Designing a nanobody against a Symploca DUF4189 protein

The target was a DUF4189 domain-containing protein from an unclassified Symploca. Its binding site combined a helix face, several loops and an aromatic stretch near the C-terminus.

Target sequence: MDKLTPFCLATTLLAVATPAALAGNATNSPLDCQESGDTIQLMGSSDPSTKTEIFRWEKNIFPGDSAENLCEQTIENLTAAVSYGEVGEENFYLRIAKNAGVNNLCLATIDSECRRILFELLPNQTQPVEAYLKRKYSVASATDERGFERGSYRVRSRFLFWQQ

Starting nanobody, the binder: QVQLQESGGGLVQAGGSLRLSCAASGSQGFIVAWGWYRQAPGKEREQVAGIFITGSTKYADSVKGRFTISRDNDTVYLQMNSLKPEDTAVYYCAALEASRGNKPSLKMYWGQGTQVTVSS

Structure prediction before any mutation:
Amino acid sequence: MDKLTPFCLATTLLAVATPAALAGNATNSPLDCQESGDTIQLMGSSDPSTKTEIFRWEKNIFPGDSAENLCEQTIENLTAAVSYGEVGEENFYLRIAKNAGVNNLCLATIDSECRRILFELLPNQTQPVEAYLKRKYSVASATDERGFERGSYRVRSRFLFWQQ
Amino acid sequence: QVQLQESGGGLVQAGGSLRLSCAASGSQGFIVAWGWYRQAPGKEREQVAGIFITGSTKYADSVKGRFTISRDNDTVYLQMNSLKPEDTAVYYCAALEASRGNKPSLKMYWGQGTQVTVSS
Repeated sequence: MDKLTPFCLATTLLAVATPAALAGNATNSPLDCQESGDTIQLMGSSDPSTKTEIFRWEKNIFPGDSAENLCEQTIENLTAAVSYGEVGEENFYLRIAKNAGVNNLCLATIDSECRRILFELLPNQTQPVEAYLKRKYSVASATDERGFERGSYRVRSRFLFWQQ
Repeated sequence: QVQLQESGGGLVQAGGSLRLSCAASGSQGFIVAWGWYRQAPGKEREQVAGIFITGSTKYADSVKGRFTISRDNDTVYLQMNSLKPEDTAVYYCAALEASRGNKPSLKMYWGQGTQVTVSS
């Protein structure tokens, strides 16, 4: 089949197509927040048909609008990490790390314990979040990921373009 | 919005070759990864090959050594050699668009798909 482009080469094919018909135009947001009962969930998806939970905020631990706001903040920070090439080809890790005396949920990479802060944890939120991560994810170890053994949690989320 | 235009599908005998193309246009950010997925009747869509803005490539085990993904600017190609009947599927181009600034965003765009049929 000839390579058909919109750049004036094939009159009939170019003239009849709408943007939706030409491109197929299915889209999905790789990261999305959704409400489910008393939780806000960060959902990841690499395709329109499959979503997996990456993280969740229990509203009794994150009261008011904080659960929704932190989910959106997390999307912004993960998006920035992908946009600046901090992650995307490799798995990434979640880690609770202390920065300037304050615990944060961090995006960790193989060469950084806190490549990017996702959101701040208050003292009463730190243990519940760590318990959630332990139940949800495998803890990285030196034998598993060489150099990763400090409470990092490997994310196998499908929001990365390629999941190994 | 990103628009993806696929071409190159068709009918080919087992052992043959096809080259798929996917031109991306309309990005208001930048595309950080491109890929090919496929879906056979009655099966789930699966990743076939991906290429990142860095030049790094990934392949499904079922196509390693037979398929090659490549990129020239915003056009990606999938060279498919030694085709098997099991490769029969609709092939979809995908692109991950990222933006930077005060409100970074990610969006995945999909092409309409192109049929590849490999006859015995």

The binder's CDR3 loop initially lay against target Thr27 to Pro30 and Thr79 to Ser83, while CDR2 reached target Glu89, and several binder residues gathered around target Phe161 and Trp162. Numbering is sequential along each chain, with no antibody scheme applied.

Every structure and binding effect here was computed, not measured. Each design was made from the best so far, the baseline, and compared with it. Changes always came in groups, so individual contributions can only be inferred.

1. K103I+P104Y changed two CDR3 residues: Lys103, which grazed target Glu76, and Pro104, which rested on target Thr79. The pair was predicted to weaken binding greatly. No reliable pose emerged, so contacts could not explain why, though the proline may have helped shape the loop.

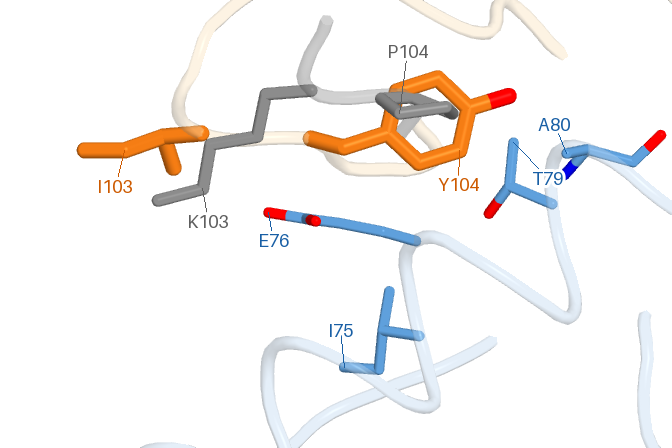
K103I+P104Y near target Glu76, Thr79 and Ala80, with old side chains gray, new ones orange and target residues blue. Dashes in these pictures mark polar contacts in a single prediction; only those that persist from model to model count as bonds in the text.

2. S99Y+M108Y put two tyrosines into CDR3. Binder Ser99 had no lasting contact, while Met108 lay against target Asn28 and Phe161, with a backbone hydrogen bond to the former. The predicted effect was favorable, and both changes entered the baseline. Tyr99 only brushed target Thr79. Tyr108 kept the methionine's contacts, added target Pro30 and Ser46, and hydrogen-bonded to the target backbone at Phe159 to Phe161. A ring tipped with a hydroxyl probably suited this partly polar pocket.

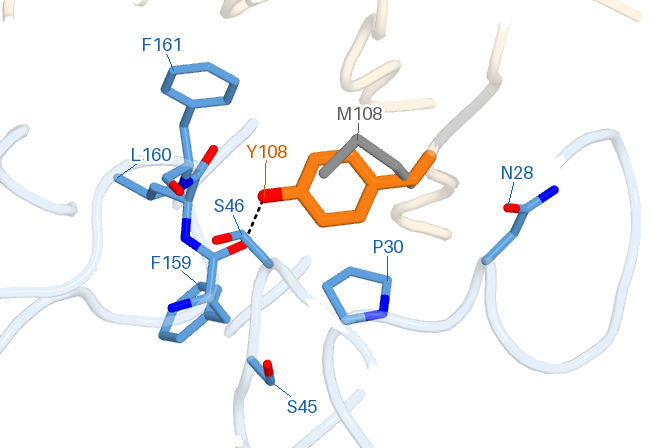
M108Y among target Asn28, Pro30, Ser46 and Phe159 to Phe161.

3. F52V+K58W altered CDR2, where Phe52 leaned on target Glu89, and Lys58 touched target Trp162 and formed a salt bridge with target Glu90. The modelled interface became weaker. The binder shifted, with both new residues meeting target Phe159 and framework Gln47 losing its bonds to the target backbone. Giving up the charge pair may also have cost something.

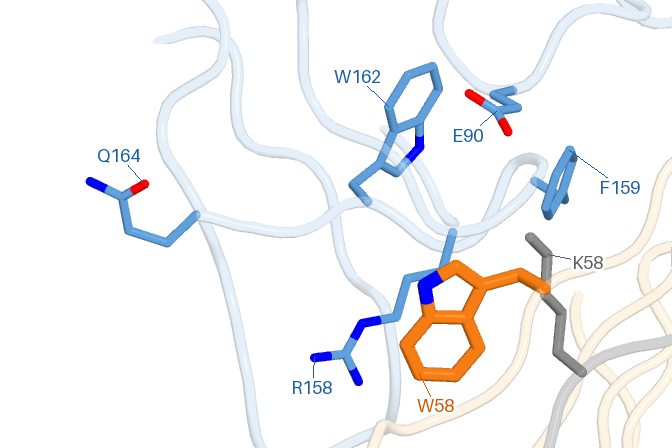
K58W near target Glu90, Arg158, Phe159 and Trp162.

4. F30N+F52N replaced the binder rings resting on target Ser83 and Glu89, respectively. This was predicted to weaken binding sharply. Asn30, in CDR1, found no stable partner, and Asn52 hardly reached target Glu89. The small amides were probably too short to replace the lost packing.

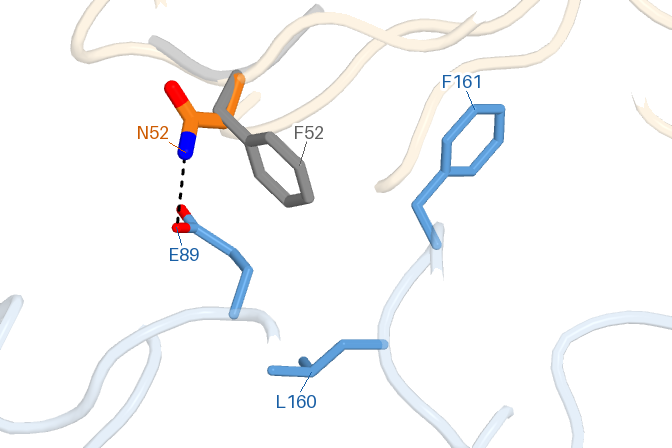
F52N near target Glu89, Leu160 and Phe161.

5. F52Y+A98F enlarged binder Phe52, beside target Glu89, and CDR3's Ala98, against target Ser83. The computed effect was strongly detrimental. Tyr52 moved to target Val82 and Trp162, Phe98 met target Thr79, and binder Thr54 lost its hydrogen bond to target Glu89. The added bulk may have pulled CDR2 off that acidic loop.

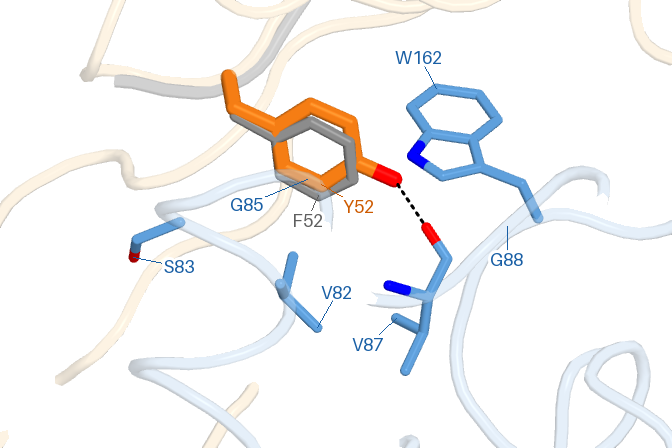
F52Y near target Val82, Ser83 and Trp162.

6. G35I+F52R+T54Y spanned CDR1 and CDR2. Binder Gly35 scarcely reached target Phe161, while Phe52 touched target Glu89 and Thr54 hydrogen-bonded to it. The predicted interface became stronger, and all three changes joined the baseline. Ile35 and Arg52 both pressed against target Phe161, and Arg52 also bonded to the backbone of target Glu89. Tyr54 made no lasting contact. The gain plausibly came from enclosing the target's ring and placing positive charge beside its acidic loop.

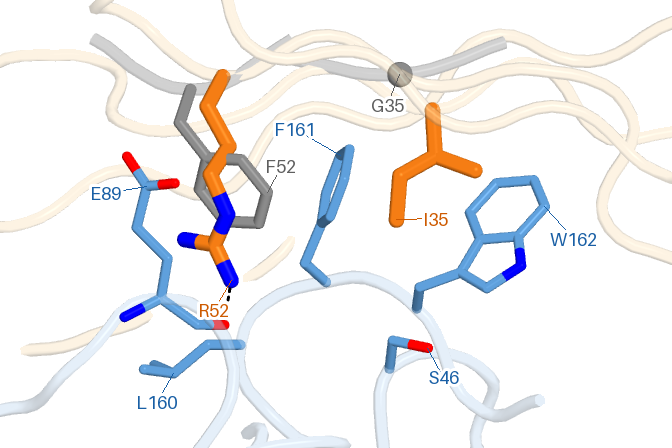
G35I+F52R near target Glu89, Phe161 and Trp162.

7. I35V+R52Y+L106Y changed both of those new partners of target Phe161, along with CDR3's Leu106, which nestled among target Pro30, Thr79 and Val82. The combination was predicted to weaken binding severely. With no dependable pose, the cause stayed uncertain, though tyrosine may have been too large for the leucine's niche.

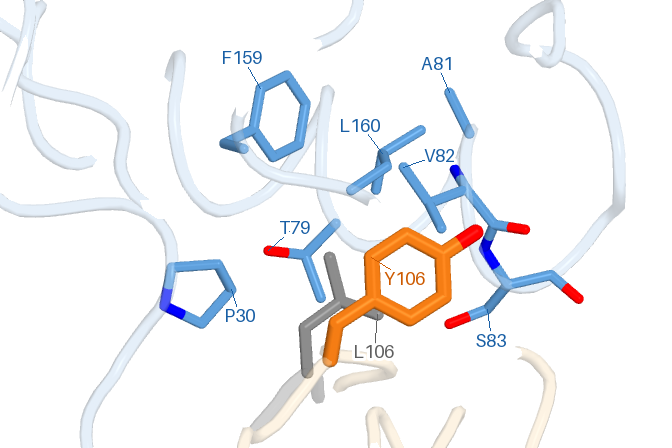
L106Y overlaid on the baseline pose, near target Pro30, Thr79 and Val82.

8. R100K+S105I+Y108F reworked CDR3. Arg100 had hydrogen-bonded to target Ser83 and Tyr84, Ser105 had skimmed the target helix, and Tyr108 had bonded to the target's C-terminal backbone. The predicted effect was very unfavorable. Lys100 lost steady contact, Ile105 only grazed target Thr79, and Phe108 stayed in its pocket without the hydroxyl's bonds. Even conservative swaps apparently removed useful polar contacts.

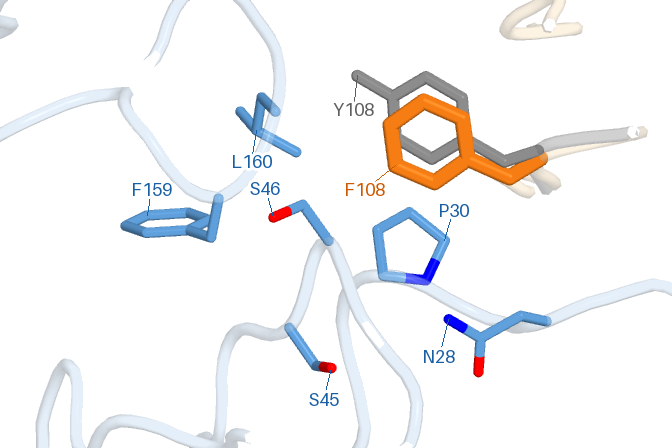
Y108F among target Asn28, Pro30, Ser46 and Phe159.

9. I51V+K58R changed CDR2's Ile51, at the fringe of target Phe161, and Lys58, which spanned target Glu90, Phe161 and Trp162. The modelled interface became weaker. Arg58 kept the salt bridge and the tryptophan contact, but neither new residue held target Phe161, suggesting that shape mattered alongside charge.

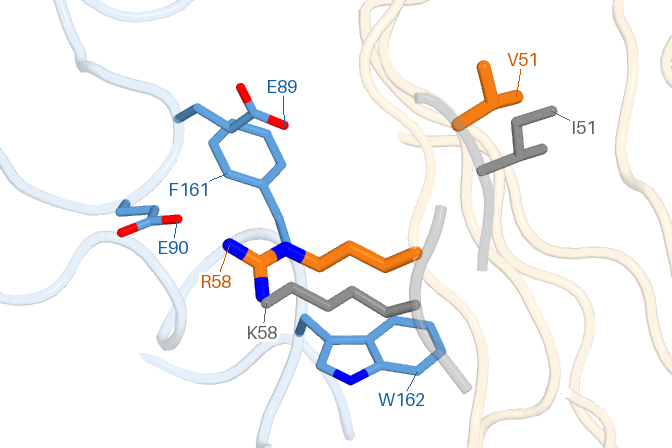
I51V+K58R near target Glu90, Phe161 and Trp162.

10. L96T+R100V shortened two CDR3 side chains: Leu96, against target Leu160, and Arg100, at target Ser83 and Tyr84. This was predicted to weaken binding considerably. Thr96 bonded to the backbone of target Phe161, but Val100 hardly reached target Ser83, and the binder shifted, taking its Ile35 off target Phe161. The new bond seemingly could not repay those losses.

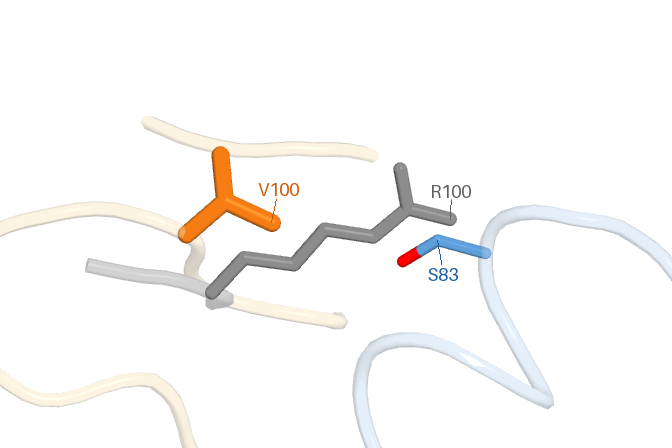
R100V beside target Ser83.

11. R52F+K107Y made two charged binder residues aromatic: Arg52, at target Glu89 and Phe161, and CDR3's Lys107, on target Thr27. The computed effect was highly detrimental. Phe52 retained packing but no hydrogen bond, and Tyr107 moved to target Ser29. The pose slipped, and framework Tyr37 and Arg45 lost hold of target Asp47, so the damage probably spread beyond the changed positions.

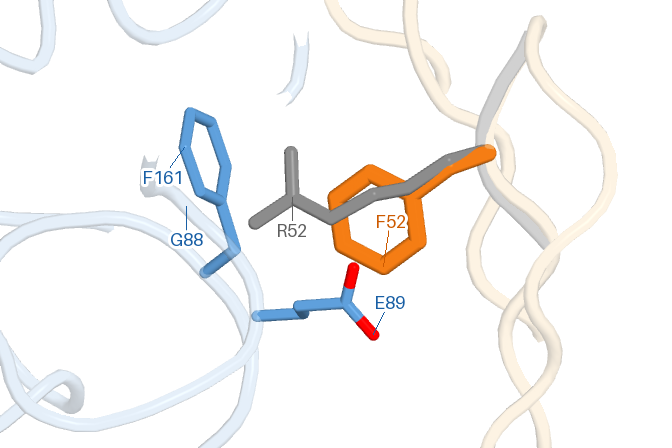
R52F near target Gly88, Glu89 and Phe161.

12. Y59F+P104K changed CDR2's Tyr59, which brushed target Trp162, and CDR3's Pro104, seated on target Thr79 and Ala80. The predicted interface became weaker. Phe59 remained peripheral, while Lys104 kept the proline's partners and added target Glu76. These local contacts did not explain the result, though elsewhere binder Leu96 left target Leu160, perhaps reflecting a looser loop.

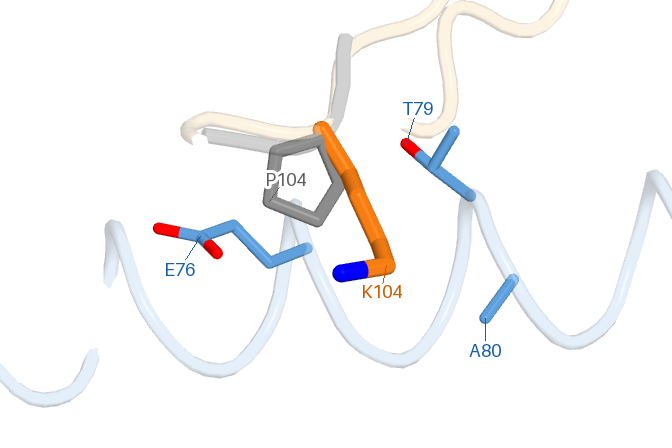
P104K near target Glu76, Thr79 and Ala80.

13. Y54T+A98L restored the original threonine in place of binder Tyr54, which lacked a steady partner, and enlarged binder Ala98, now only skimming target Ser83. The pair was predicted to strengthen binding and became part of the baseline. Thr54 regained its hydrogen bond to target Glu89, and Leu98 settled against target Ser83. Binder Arg52 and Lys103 also gained salt bridges to target Glu90 and Glu76, respectively, suggesting a better fit for both loops.

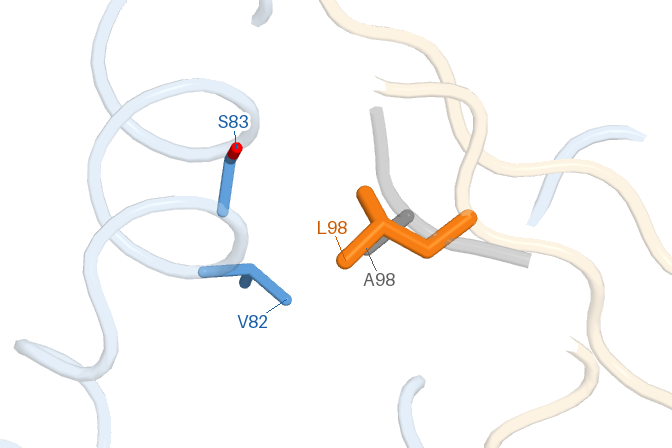
A98L beside target Val82 and Ser83.

14. L98H+Y109I replaced the CDR3 residues lying on target Ser83 and Thr27, respectively. The predicted effect was strongly unfavorable. His98 hydrogen-bonded to target Ser83 and reached target Thr79, but Ile109 made only glancing contact, and binder Arg52 lost its hydrogen bond and salt bridge to target Glu89. Those losses probably outweighed the histidine's gains.

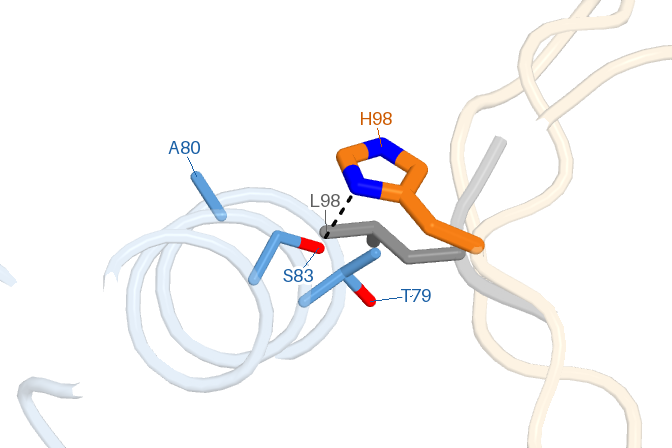
L98H near target Thr79, Ala80 and Ser83.

15. R52S+S56P altered CDR2, where Arg52 paired with target Glu89 and Glu90 while touching target Phe161, and Ser56 hydrogen-bonded to target Glu89. The modelled interface became much weaker. Ser52 offered only a hydrogen bond to that glutamate, which Pro56 merely grazed. The likely cost was losing both arginine's charge and its reach, along with a donor that proline could not replace.

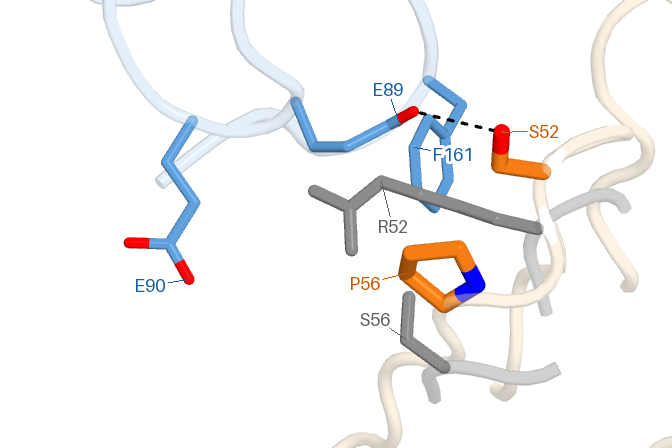
R52S+S56P near target Glu89, Glu90 and Phe161.

16. G50L+R52V added bulk at CDR2's Gly50, on the edge of target Phe161 and Trp162, and removed the arginine bridging the target glutamates. This was predicted to weaken binding greatly. Both new residues touched target Phe161, and Val52 still met target Glu89, but the arginine's salt bridges and hydrogen bond were gone. Hydrophobic contact seemed a poor substitute.

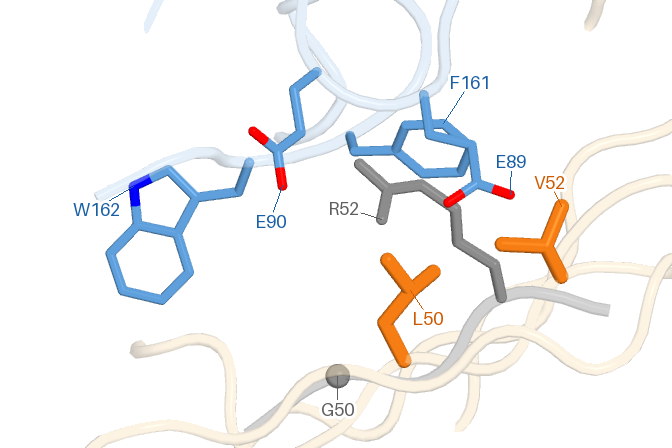
G50L+R52V near target Glu89, Glu90, Phe161 and Trp162.

17. I35L+K107H changed binder Ile35, against target Phe161, and Lys107, against target Thr27. The computed effect was severely detrimental. Leu35 touched both target Phe161 and Trp162, while His107 only skimmed target Asn28 to Pro30. Losing target Thr27 may have contributed, but the contacts did not account for so large a drop.

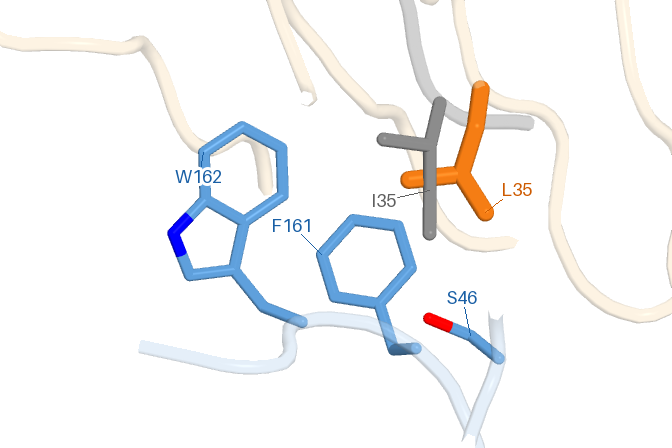
I35L near target Ser46, Phe161 and Trp162.

The best overall was design 13, carrying G35I+F52R+A98L+S99Y+M108Y. It was predicted to bind far better than the starting nanobody, with a confidently modelled interface.

Final sequence: QVQLQESGGGLVQAGGSLRLSCAASGSQGFIVAWIWYRQAPGKEREQVAGIRITGSTKYADSVKGRFTISRDNDTVYLQMNSLKPEDTAVYYCAALELYRGNKPSLKYYWGQGTQVTVSS

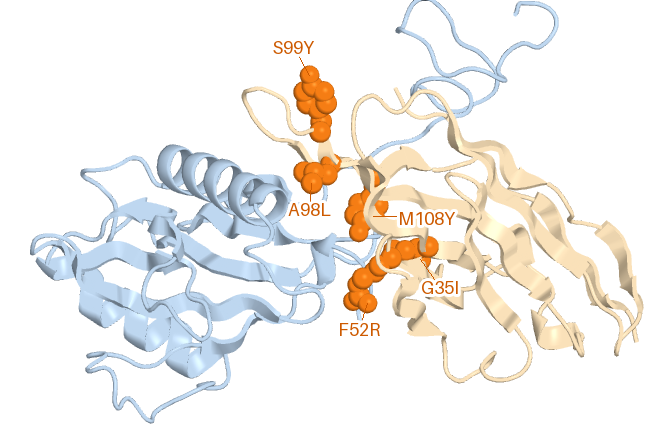
The final complex, with the target pale blue, the binder pale orange and side chains that differ from the start as orange spheres.

The predictions favored a binder that surrounded target Phe161 while satisfying nearby polar groups. That meant isoleucine at binder position 35 and tyrosine at 108, whose hydroxyl could reach the target backbone. Target Glu89 and Glu90 were best met by binder Arg52 and Lys58, supported by small hydroxyl side chains at 54 and 56.

Along the target helix, the favored binder residues were Leu98, Pro104 and Leu106 for packing and Arg100 for hydrogen bonding. Binder Leu96 covered target Leu160, binder Lys107 and Tyr109 covered target Thr27, and framework Tyr37, Arg45 and Trp110 held target Asp47.

Although no change was tested alone, the predictions argued against replacing binder Arg52, shortening Arg100, removing the Tyr108 hydroxyl, or swapping out Lys58, Pro104 or Lys107. Designs with close relatives of binder Ile35 also fared poorly. An added contact was generally not enough when established ones were lost with it.